An exposed β-strand edge poses an awkward chemical problem. Its backbone offers hydrogen bonds, but a partner must also accommodate the greasy and charged side chains around it, and make up for the water it displaces. Our target, an acylphosphatase from Synergistales, presents such an edge beside a helix.

Here is the target sequence: MPLSAHLWLSGRVQGVAFRYYAAVKAKELGVSGYIRNLDDGRVEILVQGEPKAVDDMIKWCRKGPPYAIVKDVVLIYEEPDPKLATFQVKG

And here is our starting design, a 69-residue minibinder: DLALILQIGIALYLRYRRTHGPGSKIQRRYYILIKYYAREVARPGEEVEVEEDEDEERPRPRLVIRIRR

In silico complex, binder last:
């Protein structure tokens, strides 16, 4: 039963290689979606997959890579898009 | 695992809401349970807020969770 979680992360989240580490983790967990930096300083992440994999990816995102400081997290849950097959680094 | 139960519950909530629309008694019961579990999996020092997205123009239902530290 796949699930889609769309995240917006605030804090020290840009300039800490978030996109690189997220792509590695997404491949490890087998989730699809994307990650990008936003002009307002936030990081946007879409995570789609099985509930356990989505849960693990969210837990990782709330911690972030070693020098990240993740403060606020907004999650929007939706039903998955069945055509989404890969995890992309945008920008 | 409470976090996994939460994710499954959210998936069921979204499916039910898509099929039956907003404002049903079943949707309200799922929502109450989701709020309970979201607060149970919160880490120390986190504030967690759950809200339903009531935007009628969206083609698919959404559930919003905000976590502040």
């Amino acid at each position: 039963m796949p699930l889609s979680a769309h995240l917006w992360l605030s804090g020290r989240v840009q300039g800490v290689a978030f996109r690189y580490y997220a792509a590695v983790k997404a491949k490890e967990l087998g989730v699809s979606g994307y990650i990008r930096n936003l002009d307002d300083g936030r990081v946007e992440i879409l995570v789609q997959g099985e509930p356990k994999a989505v849960d693990d990816m969210i837990k990782w995102c709330r911690k972030g890579p070693p020098y990240a400081i993740v403060k606020d997290v907004v999650l929007i849950y939706e039903e998955p898009d069945p055509k989404l097959a890969t995890f992309q680094v945008k920008g | 695992d409470l976090a996994l139960i939460l994710q499954i519950g959210i998936a069921l909530y979204l499916r039910y809401r898509r099929t039956h629309g907003p404002g049903s008694k079943i949707q309200r019961r799922y929502y109450i349970l989701i709020k309970y579990y979201a607060r149970e999996v919160a880490r120390p020092g986190e504030e967690v807020e759950v809200e339903e997205d009531e935007d009628e123009e969206r083609p698919r239902p959404r559930l919003v969770i905000r976590i502040r530290r």

The binder's second strand pairs with that edge, with L63, I65 and I67 making backbone hydrogen bonds to the target's Y77, L75 and V73. Its first helix lies alongside, reaching over to the target's helix and N-terminus. We will compare each mutant with the working design, meaning the best one so far. Every structure and effect here comes from computer predictions of the interface, not from measurement.

## A3S

We begin in the binder's first helix with A3S. The alanine only grazes D55 and K59 on the target's helix. With this mutation, the modelled interface improves greatly. Serine hydrogen-bonds to both residues, although the binder's Q7 slips off the target's P51. A small hydroxyl probably suits this spot because it can donate to a carboxylate and accept from a lysine. This mutant becomes the working design.

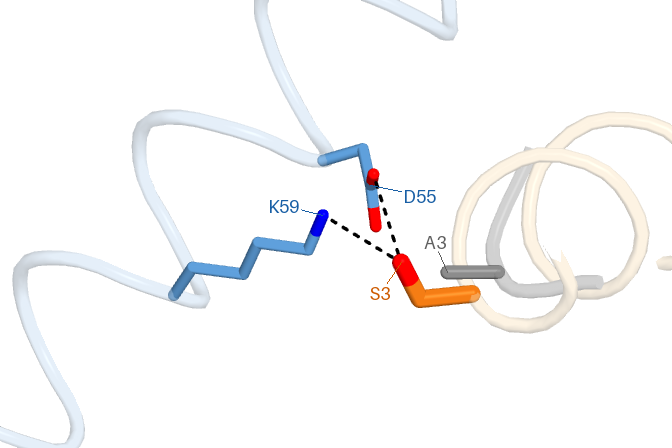
A3S beside the target's D55 and K59, with the old side chain gray, the new one orange and target residues blue. Dashes in these pictures mark polar contacts in a single prediction; a bond that most other predictions lack is treated as absent in the text.

## R62Q

On the binder's second strand, R62Q replaces an arginine that rests against the target's I76 and E78 and forms a salt bridge with the latter. The mutation is predicted to impair binding. Glutamine keeps the packing and hydrogen-bonds to E78, while the binder's L14 and R15 each lose a contact nearby. A neutral amide seems a poor substitute for a positive charge here, so we keep arginine.

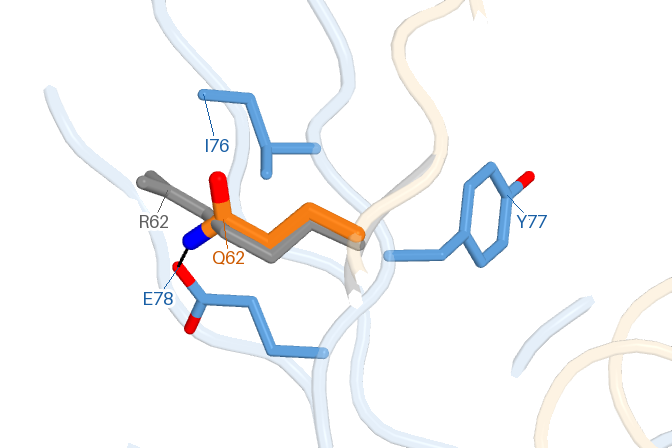
The binder's R62Q with the target's I76, Y77 and E78.

## Q7A

In the first helix, Q7 lies against the target's D55 and Y77 and hydrogen-bonds to the tyrosine. What happens with Q7A? By the model, the mutant is far less likely to bind. Alanine only brushes the target's L3, P51 and D55, and the binder's R18 loses its salt bridge to the target's E79. The methyl group presumably lacks the reach and polarity this position needs.

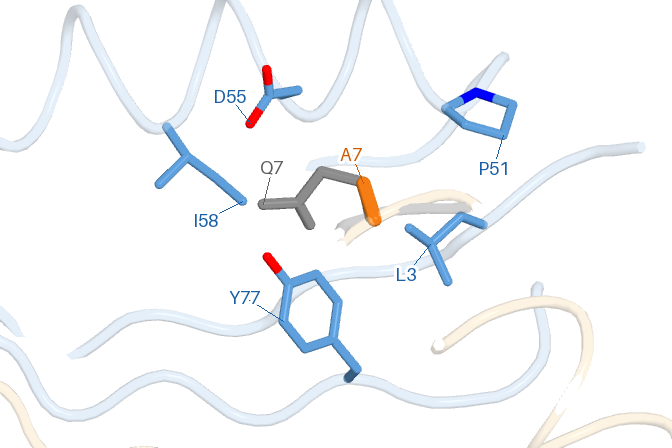
Q7A among the target's L3, P51, D55, I58 and Y77.

## P59G

P59G changes a second-strand proline that has no lasting contact with the target. The mutation is expected to enhance affinity. Glycine makes no lasting contact either. Elsewhere, the binder's D55 approaches the like-charged E78 of the target, and its R69 stops packing against the target's K71, neither of which explains a gain. Perhaps a freer backbone lets the strand settle. The working design now carries A3S and P59G.

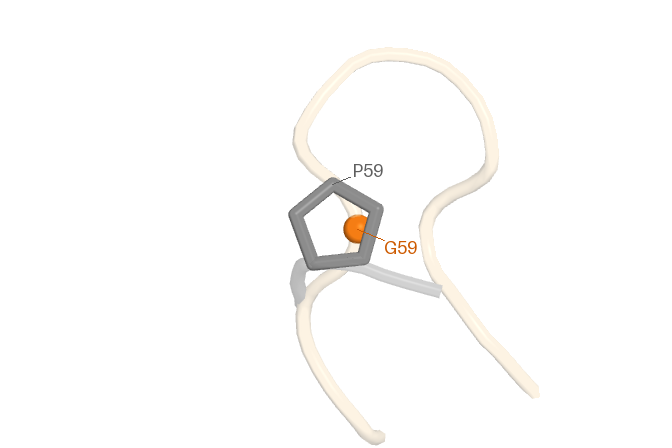
P59G, with no target residue near enough to draw.

## R29Y

Over in the binder's second helix, R29Y replaces an arginine that does not consistently touch the target. The modelled interface is essentially unchanged. Tyrosine finds no partner either, which is probably why the swap matters so little. We leave it behind.

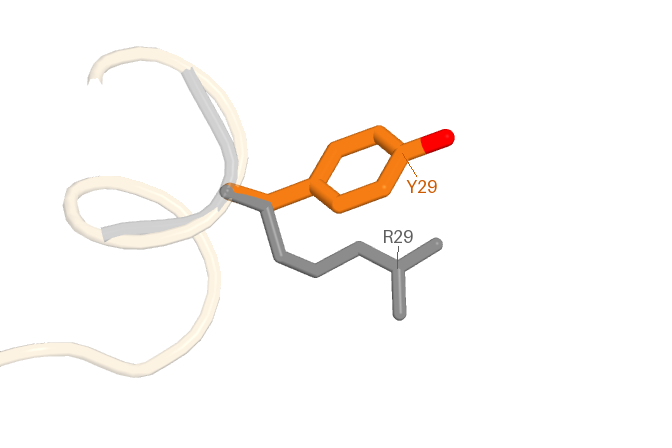
R29Y, with no target residue within drawing range.

## R69S

The binder's C-terminal R69 hydrogen-bonds to the backbone of the target's V70 and, through its own backbone, to D72. With R69S, predicted binding stays about level. Serine retains the bond to D72, leans on the target's K71 and bonds to its backbone. This looks like an even trade, and the working design keeps arginine.

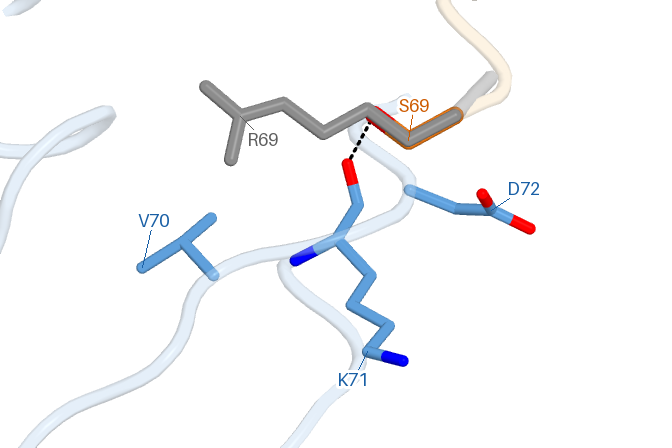
R69S next to the target's V70, K71 and D72.

## A11I

Back in the first helix, A11I enlarges an alanine that nestles against the target's M1 and L3. The modelled interface deteriorates sharply. Isoleucine keeps both contacts and even reaches the target's P51, but consider its neighbours: the binder's I8 loses P51, L12 loses M1, and R15 loses its hydrogen bond to the target's E79. The extra bulk probably props the helix away from the surface.

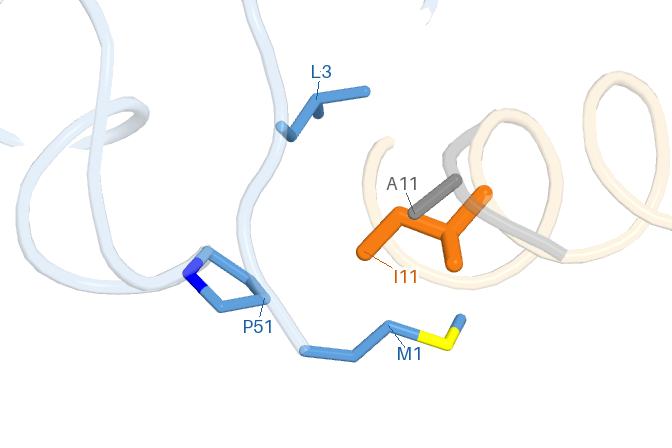
A11I against the target's M1, L3 and P51.

## Q7V

Q7V returns us to the binder's glutamine, which in the working design packs against and hydrogen-bonds to both D55 and Y77 of the target. The mutation is expected to reduce affinity greatly. Valine contacts the target's L3, P51 and D55 but makes neither bond, and the binder's I65 and I67 lose their packing with the target's L75. Together with the alanine result, this suggests that the position needs a long, polar side chain.

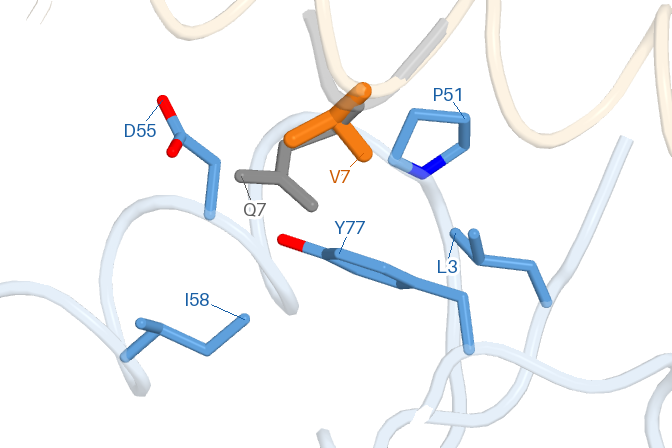
Q7V surrounded by the target's L3, P51, D55, I58 and Y77.

## R60S

R60S removes a second-strand arginine that forms a salt bridge with the target's E78. By the model, this mutant is about as likely to bind as the working design. Serine just skims the target's E79, and several packing contacts shift elsewhere. The bridge may be dispensable because the binder's R62 still pairs with E78. The mutation is not carried forward.

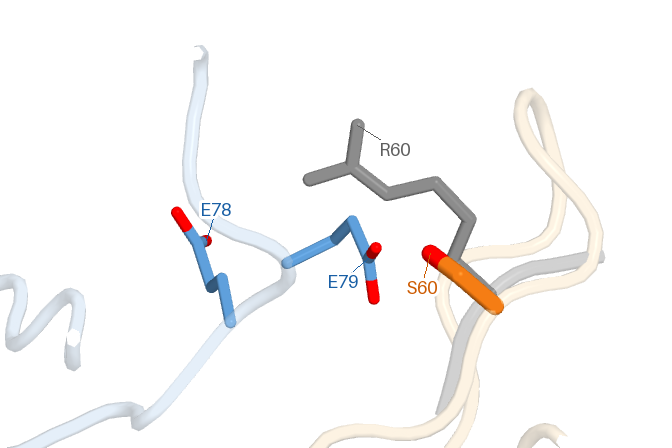
R60S near the target's E78 and E79.

## A42L

In a binder loop, A42L replaces an alanine with no regular partner on the target. Expected affinity hardly moves. Leucine makes only glancing contact with the target's R62, probably burying too little surface to matter. The binder's R43, R66 and R69 pick up contacts without any clear benefit, and alanine stays.

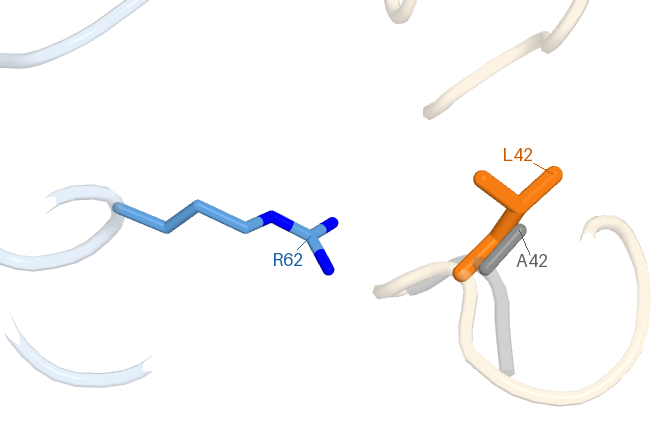
A42L alongside the target's R62.

## D1W

At the binder's N-terminus, D1 forms a salt bridge with the target's K59 but also sits near its negatively charged D55. The mutation here is D1W, and it is predicted to impair binding severely. Tryptophan lies against the target's I58, R62 and L75, hydrogen-bonds to Y77, and bonds through its backbone to D55. However, the salt bridge is gone, and the binder's S3 loses both its hydrogen bonds. That polar network is apparently worth more than the new packing.

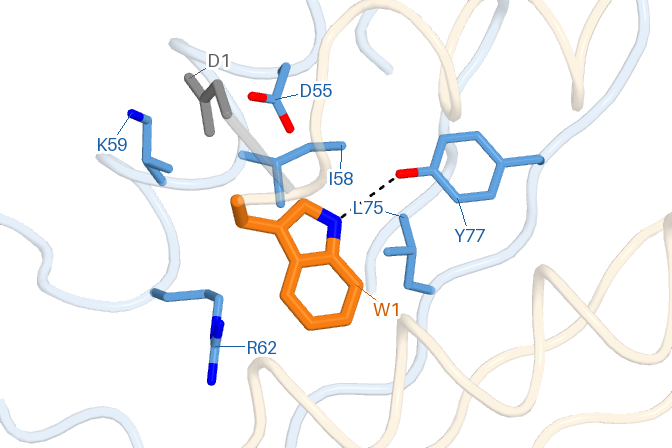
D1W, with the old binder laid onto the new pose, among the target's D55, I58, K59, R62, L75 and Y77.

## R15E

R15E reverses a charge in the first helix, where the arginine touches the target's M1 and makes a backbone hydrogen bond to E79. The modelled interface holds roughly steady. Glutamate scarcely reaches M1. The binder's R62 loses its salt bridge with the target's E78, while its R60 gains one with E79, so the changes may offset each other. We stay with arginine.

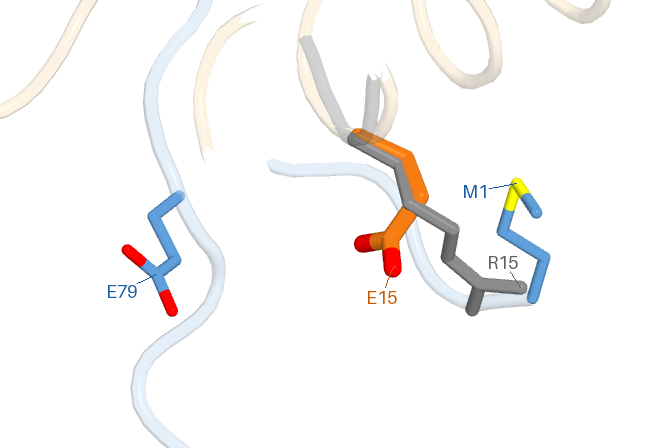
R15E with the target's M1 and E79.

## P61F

In the second strand, P61F replaces a proline that lightly touches the target's Y77 and E78. The model makes this mutant much less likely to bind. Phenylalanine merely grazes Y77, and the binder's A11, L14 and R15 each lose a packing contact. Since all three belong to the first helix, the large ring may disturb how that helix sits against the binder's own strand.

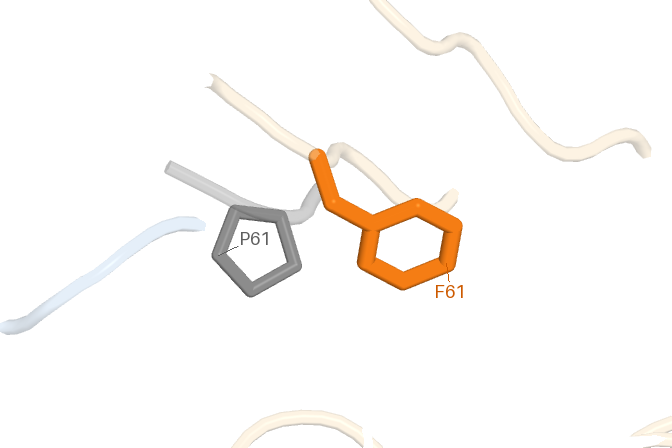
P61F, with no target residue close enough to appear.

## R62V

With R62V we revisit the binder arginine that lies across the target's I76 and E78 and pairs with the glutamate's charge. The mutation is expected to reduce affinity. Valine, usually comfortable in a strand, preserves the packing but cannot form the salt bridge. Glutamine lost that bridge too, so both results point to charge as the likely missing ingredient.

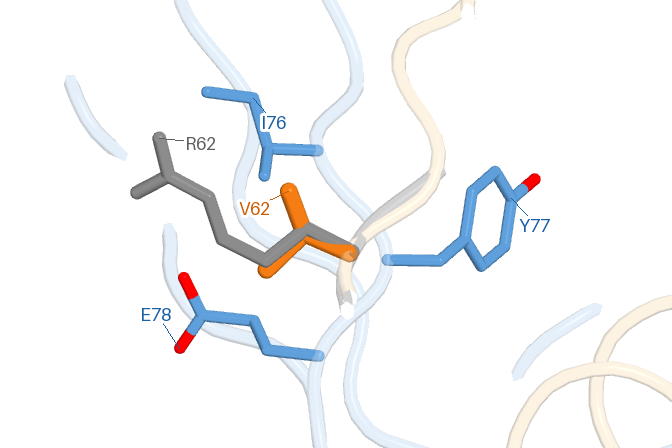
The binder's R62V opposite the target's I76, Y77 and E78.

## D55S

The binder's own D55, in its first strand, sits near another negative charge, the target's E78. D55S makes it neutral, and the modelled interface deteriorates. Serine has no persistent contact with the target. Removing a repulsion would ordinarily help, so the contacts do not explain this result. We keep aspartate.

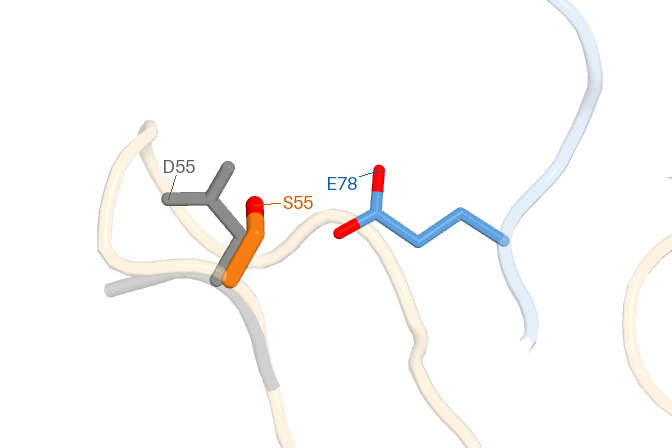
The binder's D55S and the target's E78.

## R69W

At the binder's C-terminus, R69W replaces the arginine that hydrogen-bonds with the target's V70 and D72. This is predicted to impair binding substantially. Tryptophan packs against the target's V70, K71 and V73 and bonds to the backbones of the first two. The bond to D72 disappears, as does some packing by the binder's A11 and R43. Serine kept that bond and was tolerated, so its loss, or the ring's bulk, may be responsible.

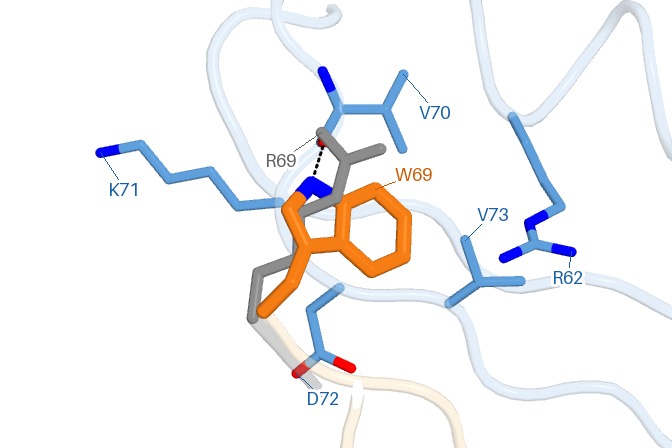
R69W with the target's R62, V70, K71, D72 and V73.

## What this target asks of a binder

The best design overall carries A3S and P59G and, by the model, is far more likely to bind than the starting design. Its interface is predicted with confidence.

Here is its sequence: DLSLILQIGIALYLRYRRTHGPGSKIQRRYYILIKYYAREVARPGEEVEVEEDEDEERGRPRLVIRIRR

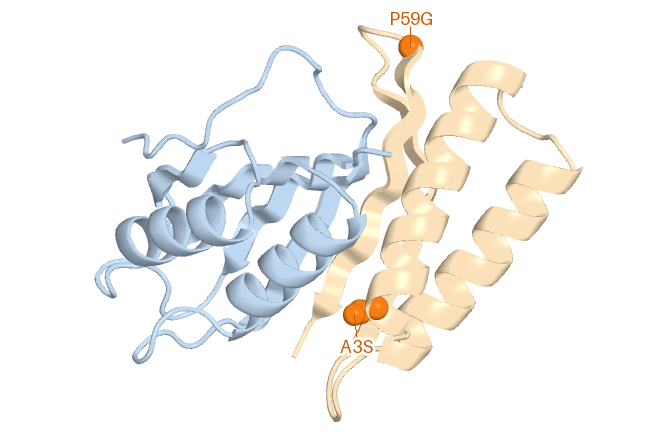
The whole final complex, with the target pale blue, the binder pale orange and the side chains changed by A3S and P59G as orange spheres.

The predictions favor a binder that pairs a strand with the target's edge, through positions 63, 65 and 67, and lays a helix closely beside it. On that helix, they favor serine at 3 to bond with the target's D55 and K59, glutamine at 7 to link the target's D55 and Y77, and a small residue at 11. Along the strand, they prefer a positive charge at 62 facing the target's E78, glycine over proline at 59, and proline over phenylalanine at 61. Aspartate is worth keeping at binder positions 1 and 55, while 15, 29, 42 and 60 tolerate the substitutions tried.

The predictions warn against trading the polar groups at binder positions 7 and 62 for hydrocarbon, crowding position 11, and placing tryptophan at either terminus. On this surface, a larger side chain can gain contacts of its own while the modelled interface as a whole deteriorates.